The target is a RidA family protein.

Target sequence: MAKQIIKTEQAPKAIGPYSQAVKVDNLLFISGQIPVHPTTNSIPITIEEQTHQVMINIEAILLEAQLNWDNVIKSTIYLTDMNDFTKVNDIYASYFSSFYPARECVQVVALPKNVSVEISVIASEEK

Starting nanobody, numbered sequentially along the chain: QLQLVESGGGLVQAGGSMRLSCAASGTFDIYWMGWHRQAPGKQRELVAKISDLGINYDDSVKGRFTISRDNTKNTVYLQMNSLKVEDTAVYYCAALAYSSVYKQYWGQGTQVTVSS

In silico complex, binder last:
Amino acid sequence: MAKQIIKTEQAPKAIGPYSQAVKVDNLLFISGQIPVHPTTNSIPITIEEQTHQVMINIEAILLEAQLNWDNVIKSTIYLTDMNDFTKVNDIYASYFSSFYPARECVQVVALPKNVSVEISVIASEEK
Amino acid sequence: QLQLVESGGGLVQAGGSMRLSCAASGTFDIYWMGWHRQAPGKQRELVAKISDLGINYDDSVKGRFTISRDNTKNTVYLQMNSLKVEDTAVYYCAALAYSSVYKQYWGQGTQVTVSS
Repeated sequence: MAKQIIKTEQAPKAIGPYSQAVKVDNLLFISGQIPVHPTTNSIPITIEEQTHQVMINIEAILLEAQLNWDNVIKSTIYLTDMNDFTKVNDIYASYFSSFYPARECVQVVALPKNVSVEISVIASEEK
Repeated sequence: QLQLVESGGGLVQAGGSMRLSCAASGTFDIYWMGWHRQAPGKQRELVAKISDLGINYDDSVKGRFTISRDNTKNTVYLQMNSLKVEDTAVYYCAALAYSSVYKQYWGQGTQVTVSS
């Protein structure tokens, strides 16, 4: 069964040994997205701004695969400070309509580029 | 800062219709615009949003409410049909817009009251 690489210029380029997303059968695995703007490479300062940038990066990859937030079945949220959870959660929730995916949220010591939030998702063509 | 100005709203009988509008001003790239509402004693909740990627509705309004936007993509409308008493709320225009970062902006809100 062949892997399909999903790639878009509307999310940060993969500049290491990973793909933005990989599709196998009906499942799409999106690499953890950090709050880097895809063309300016800027990273916003506040946790609210960072979370919006992460969600927009994920949305761009979902769109490239012809999917949307209703197709997301699993989310993993990485924070460097669990005190940010409520702010991140409120913004995260605003991208879904009626159903929320399975989810985990953990605090880690550090994230790439010293960002405060990273989110990865698994999506399915079958809702 | 992006400014959002709502218009419309007011009192309407159950089963009736109402149209809200919201205009964005400022030099911003708007990612999405939409409507949230807050009923007395409840949390603010998404009603509908529109972007180049599509339209999202809360399940409670699907088939009754329609969001649309004008050719400039800086004005959105919410057509509310078959209104129910539970639609009574303050309706807030919202937008996610970019100038140097993405930020969410809110209007002042407009009251919609649905009487039985």

All structures and binding effects described here come from computation rather than experiment.

## Design 1

Problem: What happens when Q104->L replaces a polar amide in the binder's CDR3 with a hydrophobic side chain?

Solution: The design ranks far below the start. Q104 only grazes target H52, yet with leucine the nanobody can no longer be placed reliably on the target. So slight a contact does not explain so large a drop.

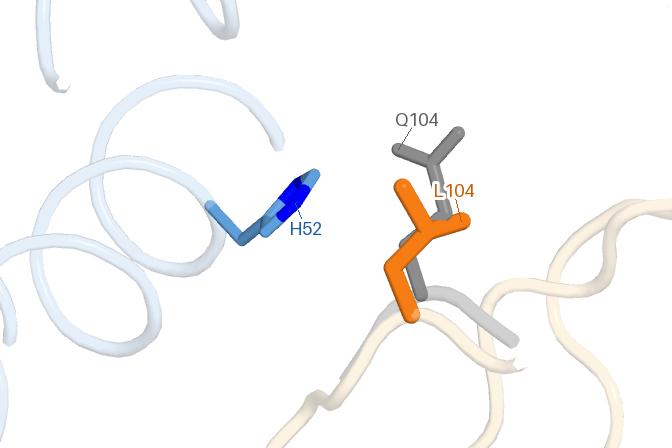
Q104->L beside target H52, with the old side chain in gray, the new one in orange and the target residue in blue. Throughout, dashed lines are the polar contacts of just the one model drawn; some don't hold up in repeat predictions, and the text doesn't count them.

## Design 2

Problem: How does the starting binder respond to Y31->W in CDR1 together with Q104->R in CDR3?

Solution: The modelled interaction gets much weaker. Y31 lies against target I56 and E59 and hydrogen bonds to the latter, while Q104 brushes target H52. The variant has no dependable binding arrangement. Tryptophan is bulkier and lacks tyrosine's hydroxyl, which may matter, but either mutation could be responsible.

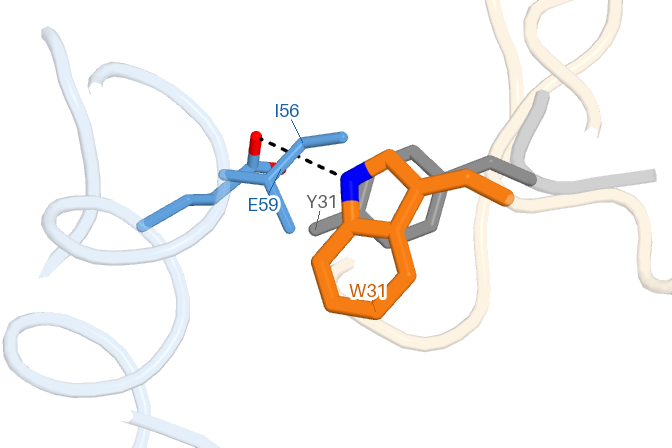
Y31->W with target I56 and E59.

## Design 3

Problem: Suppose two CDR2 side chains become shorter, through K49->H and Y57->N. What follows?

Solution: The pair is computed to be strongly unfavorable. In the starting binder, K49 hydrogen bonds to the backbone of target S94, and Y57 skims target S97. Histidine may lack lysine's reach, though the new complex is too uncertain to confirm that or to separate the mutations.

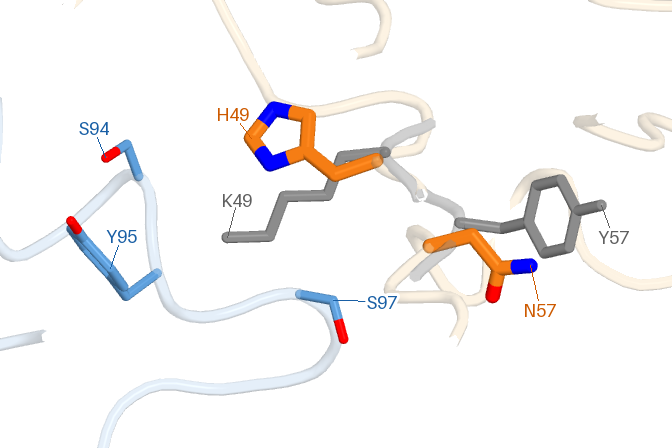
K49->H and Y57->N with target S94, Y95 and S97.

## Design 4

Problem: L96->F and Y102->W both add aromatic bulk to the binder's CDR3. How does that compare with the start?

Solution: It ranks far lower. L96 rests against target H52 and I56, and Y102 against target Q53 and I56, all on a helix. Larger rings might crowd this shared surface, but the variant has no reliable placement in which to check.

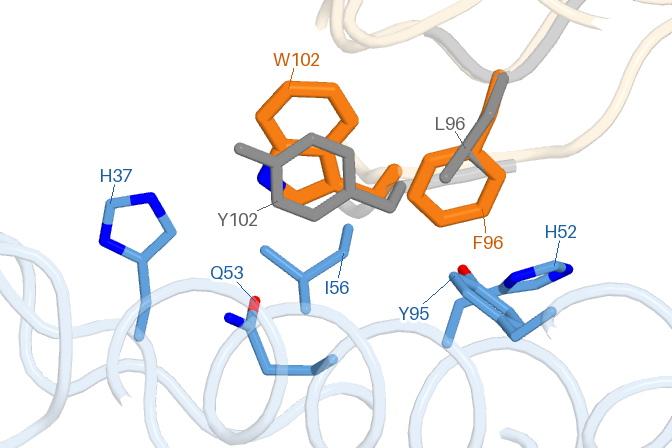
Y102->W and L96->F, laid onto the earlier design's pose, with target H37, H52, Q53, I56 and Y95.

## Design 5

Problem: What about Y102->M alone, which trades a CDR3 ring for a flexible chain?

Solution: This binder is predicted to bind much more weakly than the start. The tyrosine covers target Q53 and I56, whereas methionine leaves the docking uncertain. A single mutation isolates the effect, and it suggests that this part of the helix suits tyrosine's flat, rigid ring.

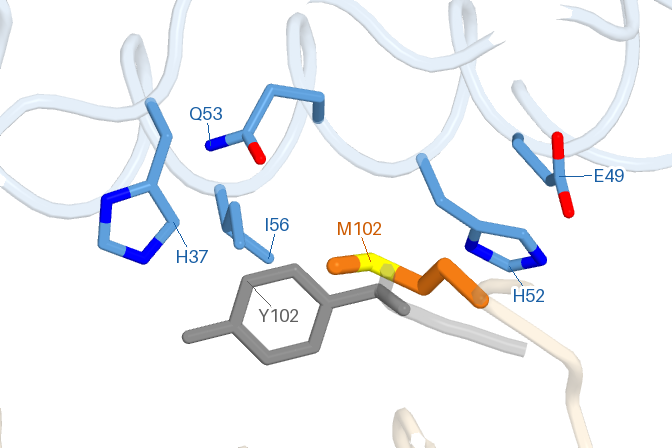
Y102->M with target H37, E49, H52, Q53 and I56.

## Design 6

Problem: W32->F shrinks a ring in CDR1, and L53->R adds a positive charge to CDR2. Where does this design rank?

Solution: It ranks higher than the start, and both mutations are carried forward. W32 hardly meets target Y95, while F32 settles against it. R53 keeps leucine's contacts with target E59 and L63 and adds a salt bridge to E59, as arginine offers both a hydrocarbon stem and a charged tip. Binder D59 also gains contact with target S98. Either mutation, or both, could account for the gain.

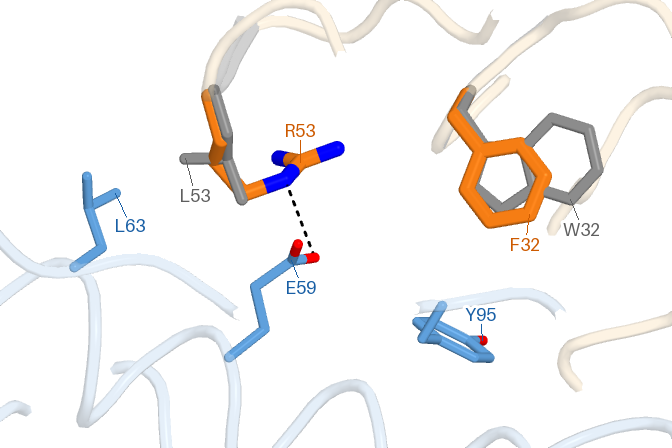
L53->R and W32->F with target E59, L63 and Y95.

## Design 7

Problem: On this new background, what do Y31->W in CDR1 and Y57->T in CDR2 do?

Solution: They make the modelled interaction much weaker. Beforehand, Y31 contacts target I56 and hydrogen bonds to target E59, and Y57 just reaches target S97. Afterward, no binding arrangement is trustworthy. Both designs containing W31 fall sharply, which casts suspicion on it, although neither tests it alone.

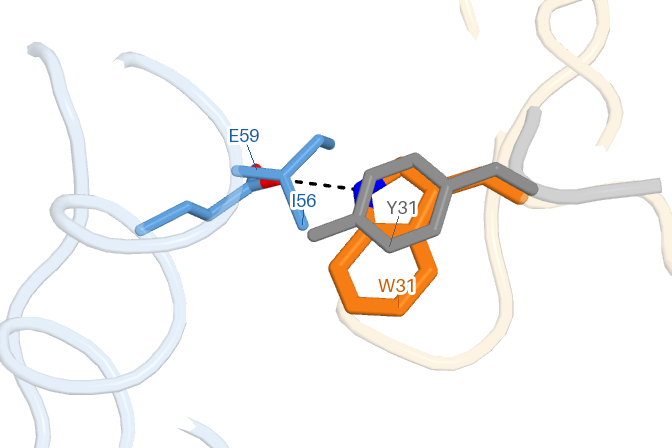
Y31->W beside target I56 and E59.

## Design 8

Problem: R53->I puts a branched, uncharged side chain in CDR2. Which way does the prediction move?

Solution: The design ranks lower than the best design so far. I53 still touches target L63 but loses the contact and salt bridge with target E59. Arginine probably suits this spot because it can serve a hydrophobic neighbor and an acidic one at once.

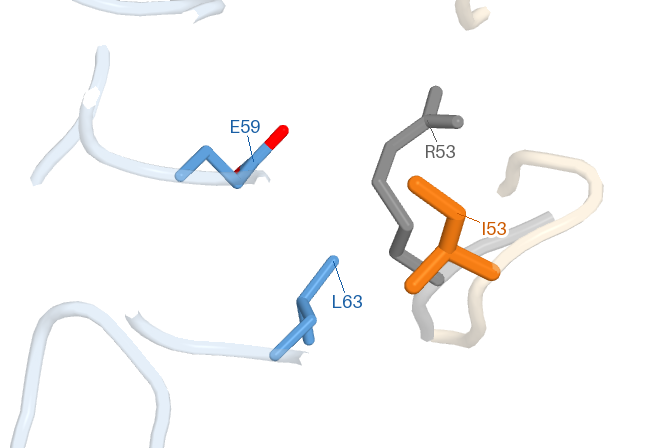
R53->I with target E59 and L63.

## Design 9

Problem: What results from removing a CDR2 side chain with D58->G while replacing a CDR3 ring with Y98->I?

Solution: Predicted binding is much weaker. D58 has only a glancing contact with target S97, while Y98 leans on H37 in a target loop. The variant cannot be positioned with confidence. Losing the ring and loosening the backbone with glycine are both plausible causes.

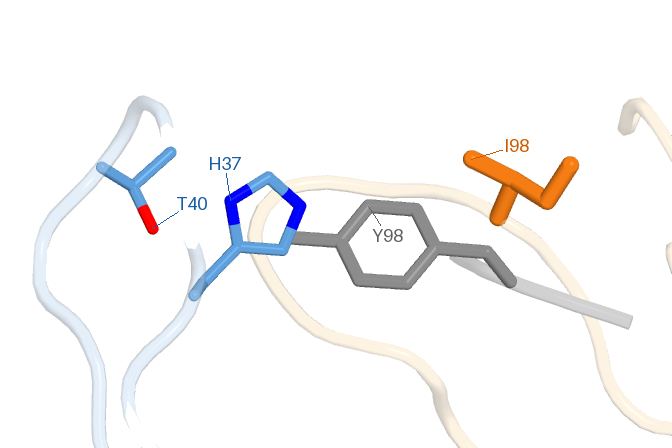
Y98->I with target H37 and T40.

## Design 10

Problem: How does the binder fare with L96->K and Y98->L, both in CDR3?

Solution: The combination is computed to be highly unfavorable. The contacts of L96 with target H52 and I56, and of Y98 with target H37, give way to an ill-defined complex. Burying a charge beside isoleucine is usually costly, but the ring at 98 is also gone, so the cause stays open.

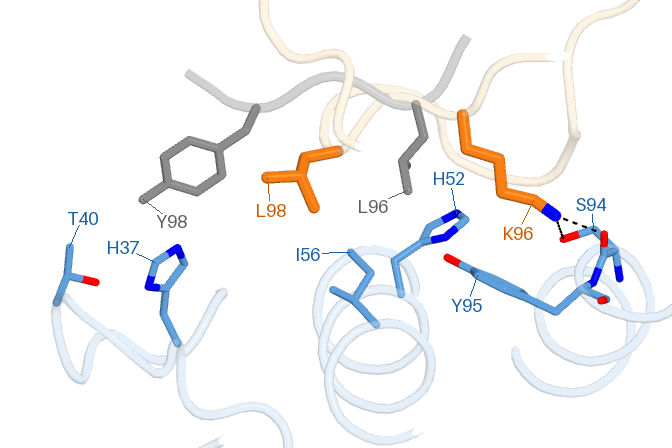
L96->K and Y98->L with target H37, T40, H52, I56, S94 and Y95.

## Design 11

Problem: In CDR2, N56->Q lengthens an amide and D58->R reverses a charge. What is their joint effect?

Solution: The binder is predicted to bind more tightly and becomes the best design so far. N56 and D58 scarcely reach target S97. Q56 and R58 both lie against it and hydrogen bond to it, R58 through the serine's backbone, so extra length may help.

Elsewhere, binder K49 gains a salt bridge with target E59, and binder D59 gains a backbone hydrogen bond to target S98. D59 also comes near the like charge of target D70, a possible cost.

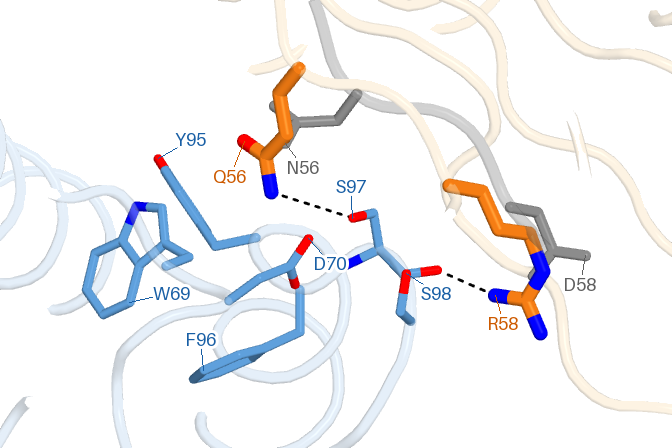
N56->Q and D58->R with target W69, D70, Y95, F96, S97 and S98.

## Design 12

Problem: What if F32->W alone restores the original CDR1 residue?

Solution: The design ranks far lower. F32 sits against target Y95, but W32 finds no consistent partner. Binder L46 and R58 also lose their packing against target S97, and binder K49 loses its salt bridge with target E59. This isolates the value of phenylalanine and suggests that the larger ring unsettles the surrounding interface.

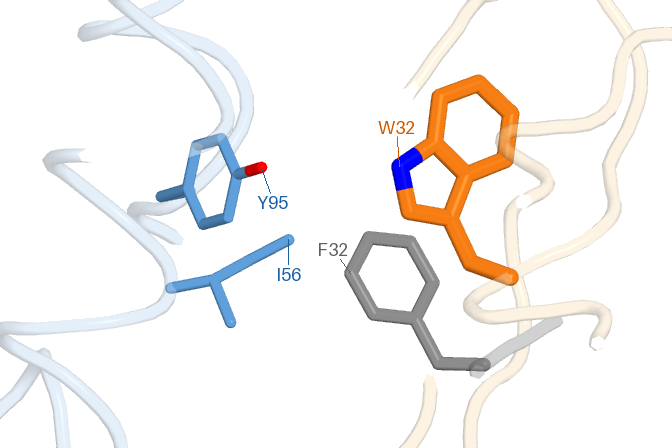
F32->W with target I56 and Y95.

## Design 13

Problem: Now F32->W comes with Y98->V in CDR3. How does the pair compare with the best design so far?

Solution: The modelled interaction is far weaker. W32 keeps only a trace of the contact with target Y95, and V98 loses tyrosine's hold on target H37. The salt bridge from binder K103 to target E49 also disappears. Since F32->W causes a large drop alone, valine's share is unclear.

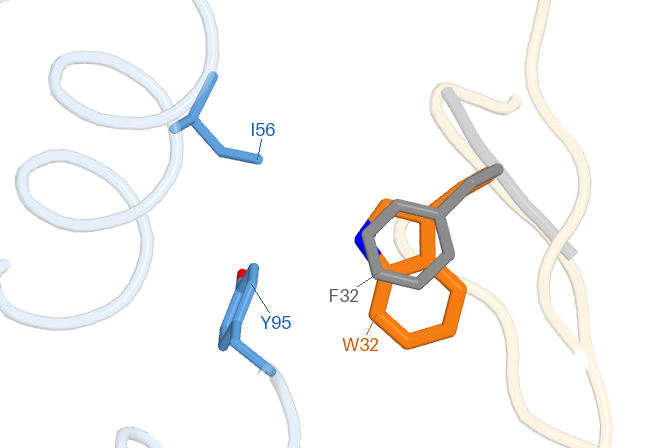
F32->W in this double mutant, with target I56 and Y95.

## Design 14

Problem: R58->Q removes a CDR2 charge but keeps a polar side chain. What would you expect?

Solution: The ranking is essentially unchanged, and R58 stays. Q58 still rests against target S97, though without arginine's hydrogen bond to the backbone. Neither that bond nor the positive charge appears essential here.

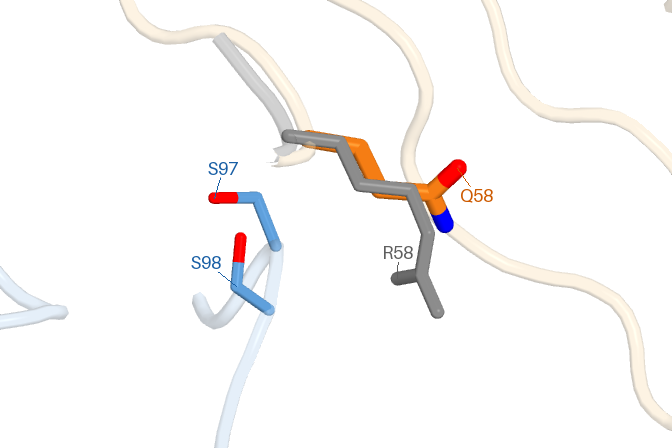
R58->Q with target S97 and S98.

## Design 15

Problem: What comes of Y57->V, which exchanges a CDR2 ring for a small branched side chain?

Solution: The mutation is computed to be favorable and is carried forward. Y57 has a backbone hydrogen bond to target S97 at this stage, whereas V57 only brushes target S97 and S98. Binder K103 also loses its salt bridge with target E49. These contacts do not explain the improvement.

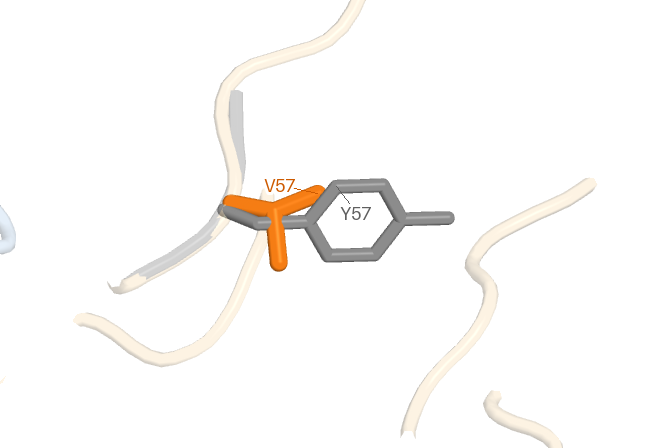
Y57->V, with no target residue close enough to be drawn.

## Design 16

Problem: R58->S in CDR2 and L96->V in CDR3 both trim side chains. Where does that leave the binder?

Solution: It ranks about level with the best design so far, and neither mutation is kept. S58 preserves arginine's contact with target S97 and the hydrogen bond to its backbone. Leucine's packing against target H52 and I56 fades to light touches on these and target Y95. Binder Y31 gains packing against target E59, which may compensate.

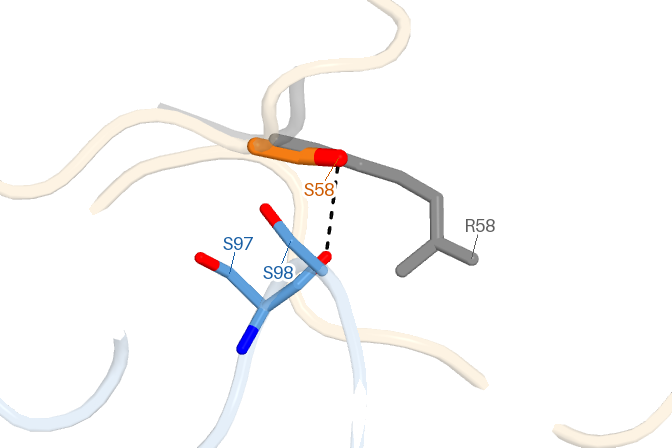
R58->S with target S97 and S98.

## Design 17

Problem: What happens when R58->S is paired instead with its CDR2 neighbor Q56->M?

Solution: The design is predicted to bind much more weakly. In the best design so far, Q56 hydrogen bonds to the backbone of target Y95. M56 gives that up to lie against target F96 and S97, while S58 loses arginine's hydrogen bond and barely reaches S97.

Also lost are binder L46's contact with target F96, binder K49's salt bridge with target E59, and binder D59's backbone hydrogen bond to target S98. Because serine is tolerated in the previous design, methionine is the likelier cause, though it is not tested alone.

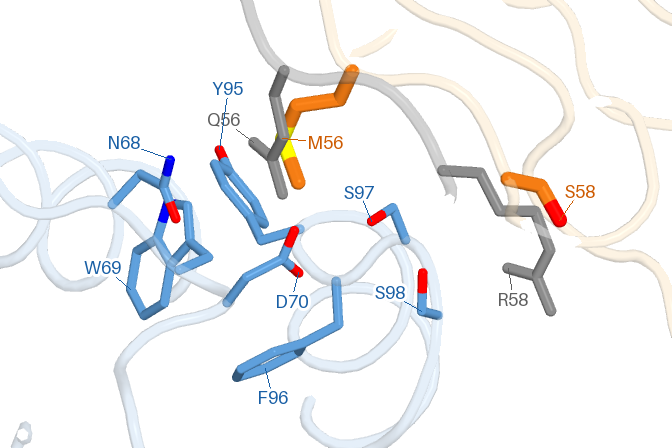
Q56->M and R58->S with target N68, W69, D70, Y95, F96, S97 and S98.

## Design 18

Problem: R53->Y and Q56->I make CDR2 more hydrophobic. How does the modelled interaction change?

Solution: It gets much weaker. Y53 contacts target L63, just as R53 does at this stage. I56 rests against target S97 but lacks glutamine's hydrogen bond to the backbone of target Y95, and binder L46, K49 and D59 lose the same interactions as in the previous design. The repetition suggests that position 56 needs a polar tip, although Y53 may contribute.

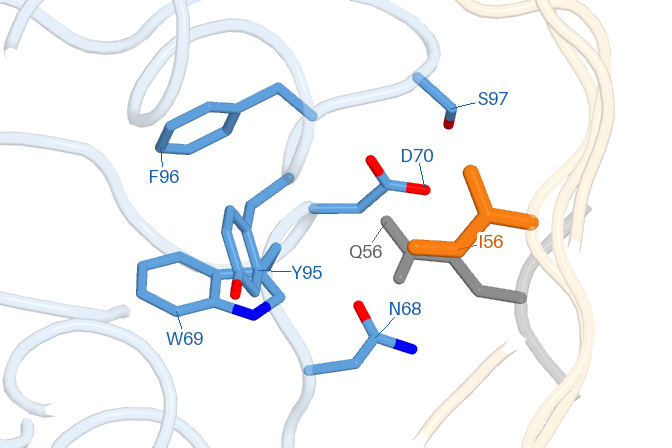
Q56->I with target N68, W69, D70, Y95, F96 and S97.

## What the predictions favor

The best design overall is Design 15, which carries W32->F, L53->R, N56->Q, Y57->V and D58->R. It ranks far above the start, and its interface is predicted with moderate confidence.

Final sequence: QLQLVESGGGLVQAGGSMRLSCAASGTFDIYFMGWHRQAPGKQRELVAKISDRGIQVRDSVKGRFTISRDNTKNTVYLQMNSLKVEDTAVYYCAALAYSSVYKQYWGQGTQVTVSS

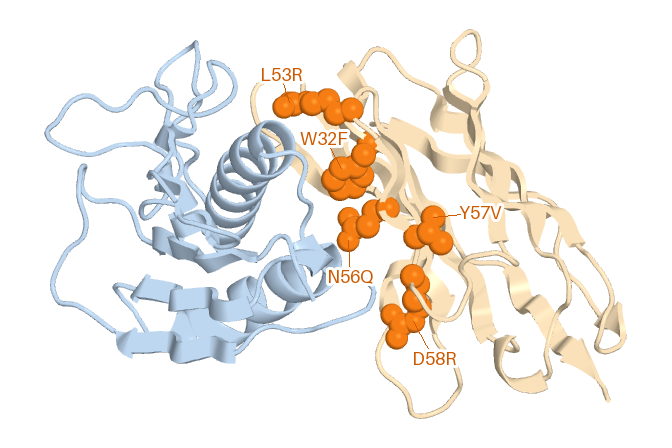
The whole final complex, with the target in pale blue, the binder in pale orange and the side chains that differ from the start as orange spheres.

Against the target's helices, the predictions favor hydrophobic and aromatic side chains of the right size. The clearest cases are binder F32 against target Y95 and binder Y102 against target Q53 and I56. Binder Y31 and L96 also surround target I56, and binder Y98 meets H37 in a target loop, but these are tested only in pairs of mutations. Binder V101, beside target P44 and E49, is untested.

Around target E59, the favored residues are hydrogen bond donors and positive charges. Binder Y31 supplies a hydrogen bond and K49 the final salt bridge. Arginine ranks above isoleucine at binder position 53, although in the final complex it contacts only target L63.

Along target Y95 to S98, the predictions favor hydrogen bonding from binder Q56, R58 and D59, supported by packing from framework L46. Glutamine appears best suited to position 56, while position 58 accepts other polar residues. Valine is preferred to tyrosine at 57, and glutamine to leucine at 104, for reasons the contacts leave unclear.

The binder mutations most clearly disfavored are F32->W, Y102->M and Q104->L. With less certainty, the predictions also argue against tryptophan at 31, hydrophobic residues at 56, added bulk or charge at 96, and removing the ring at 98.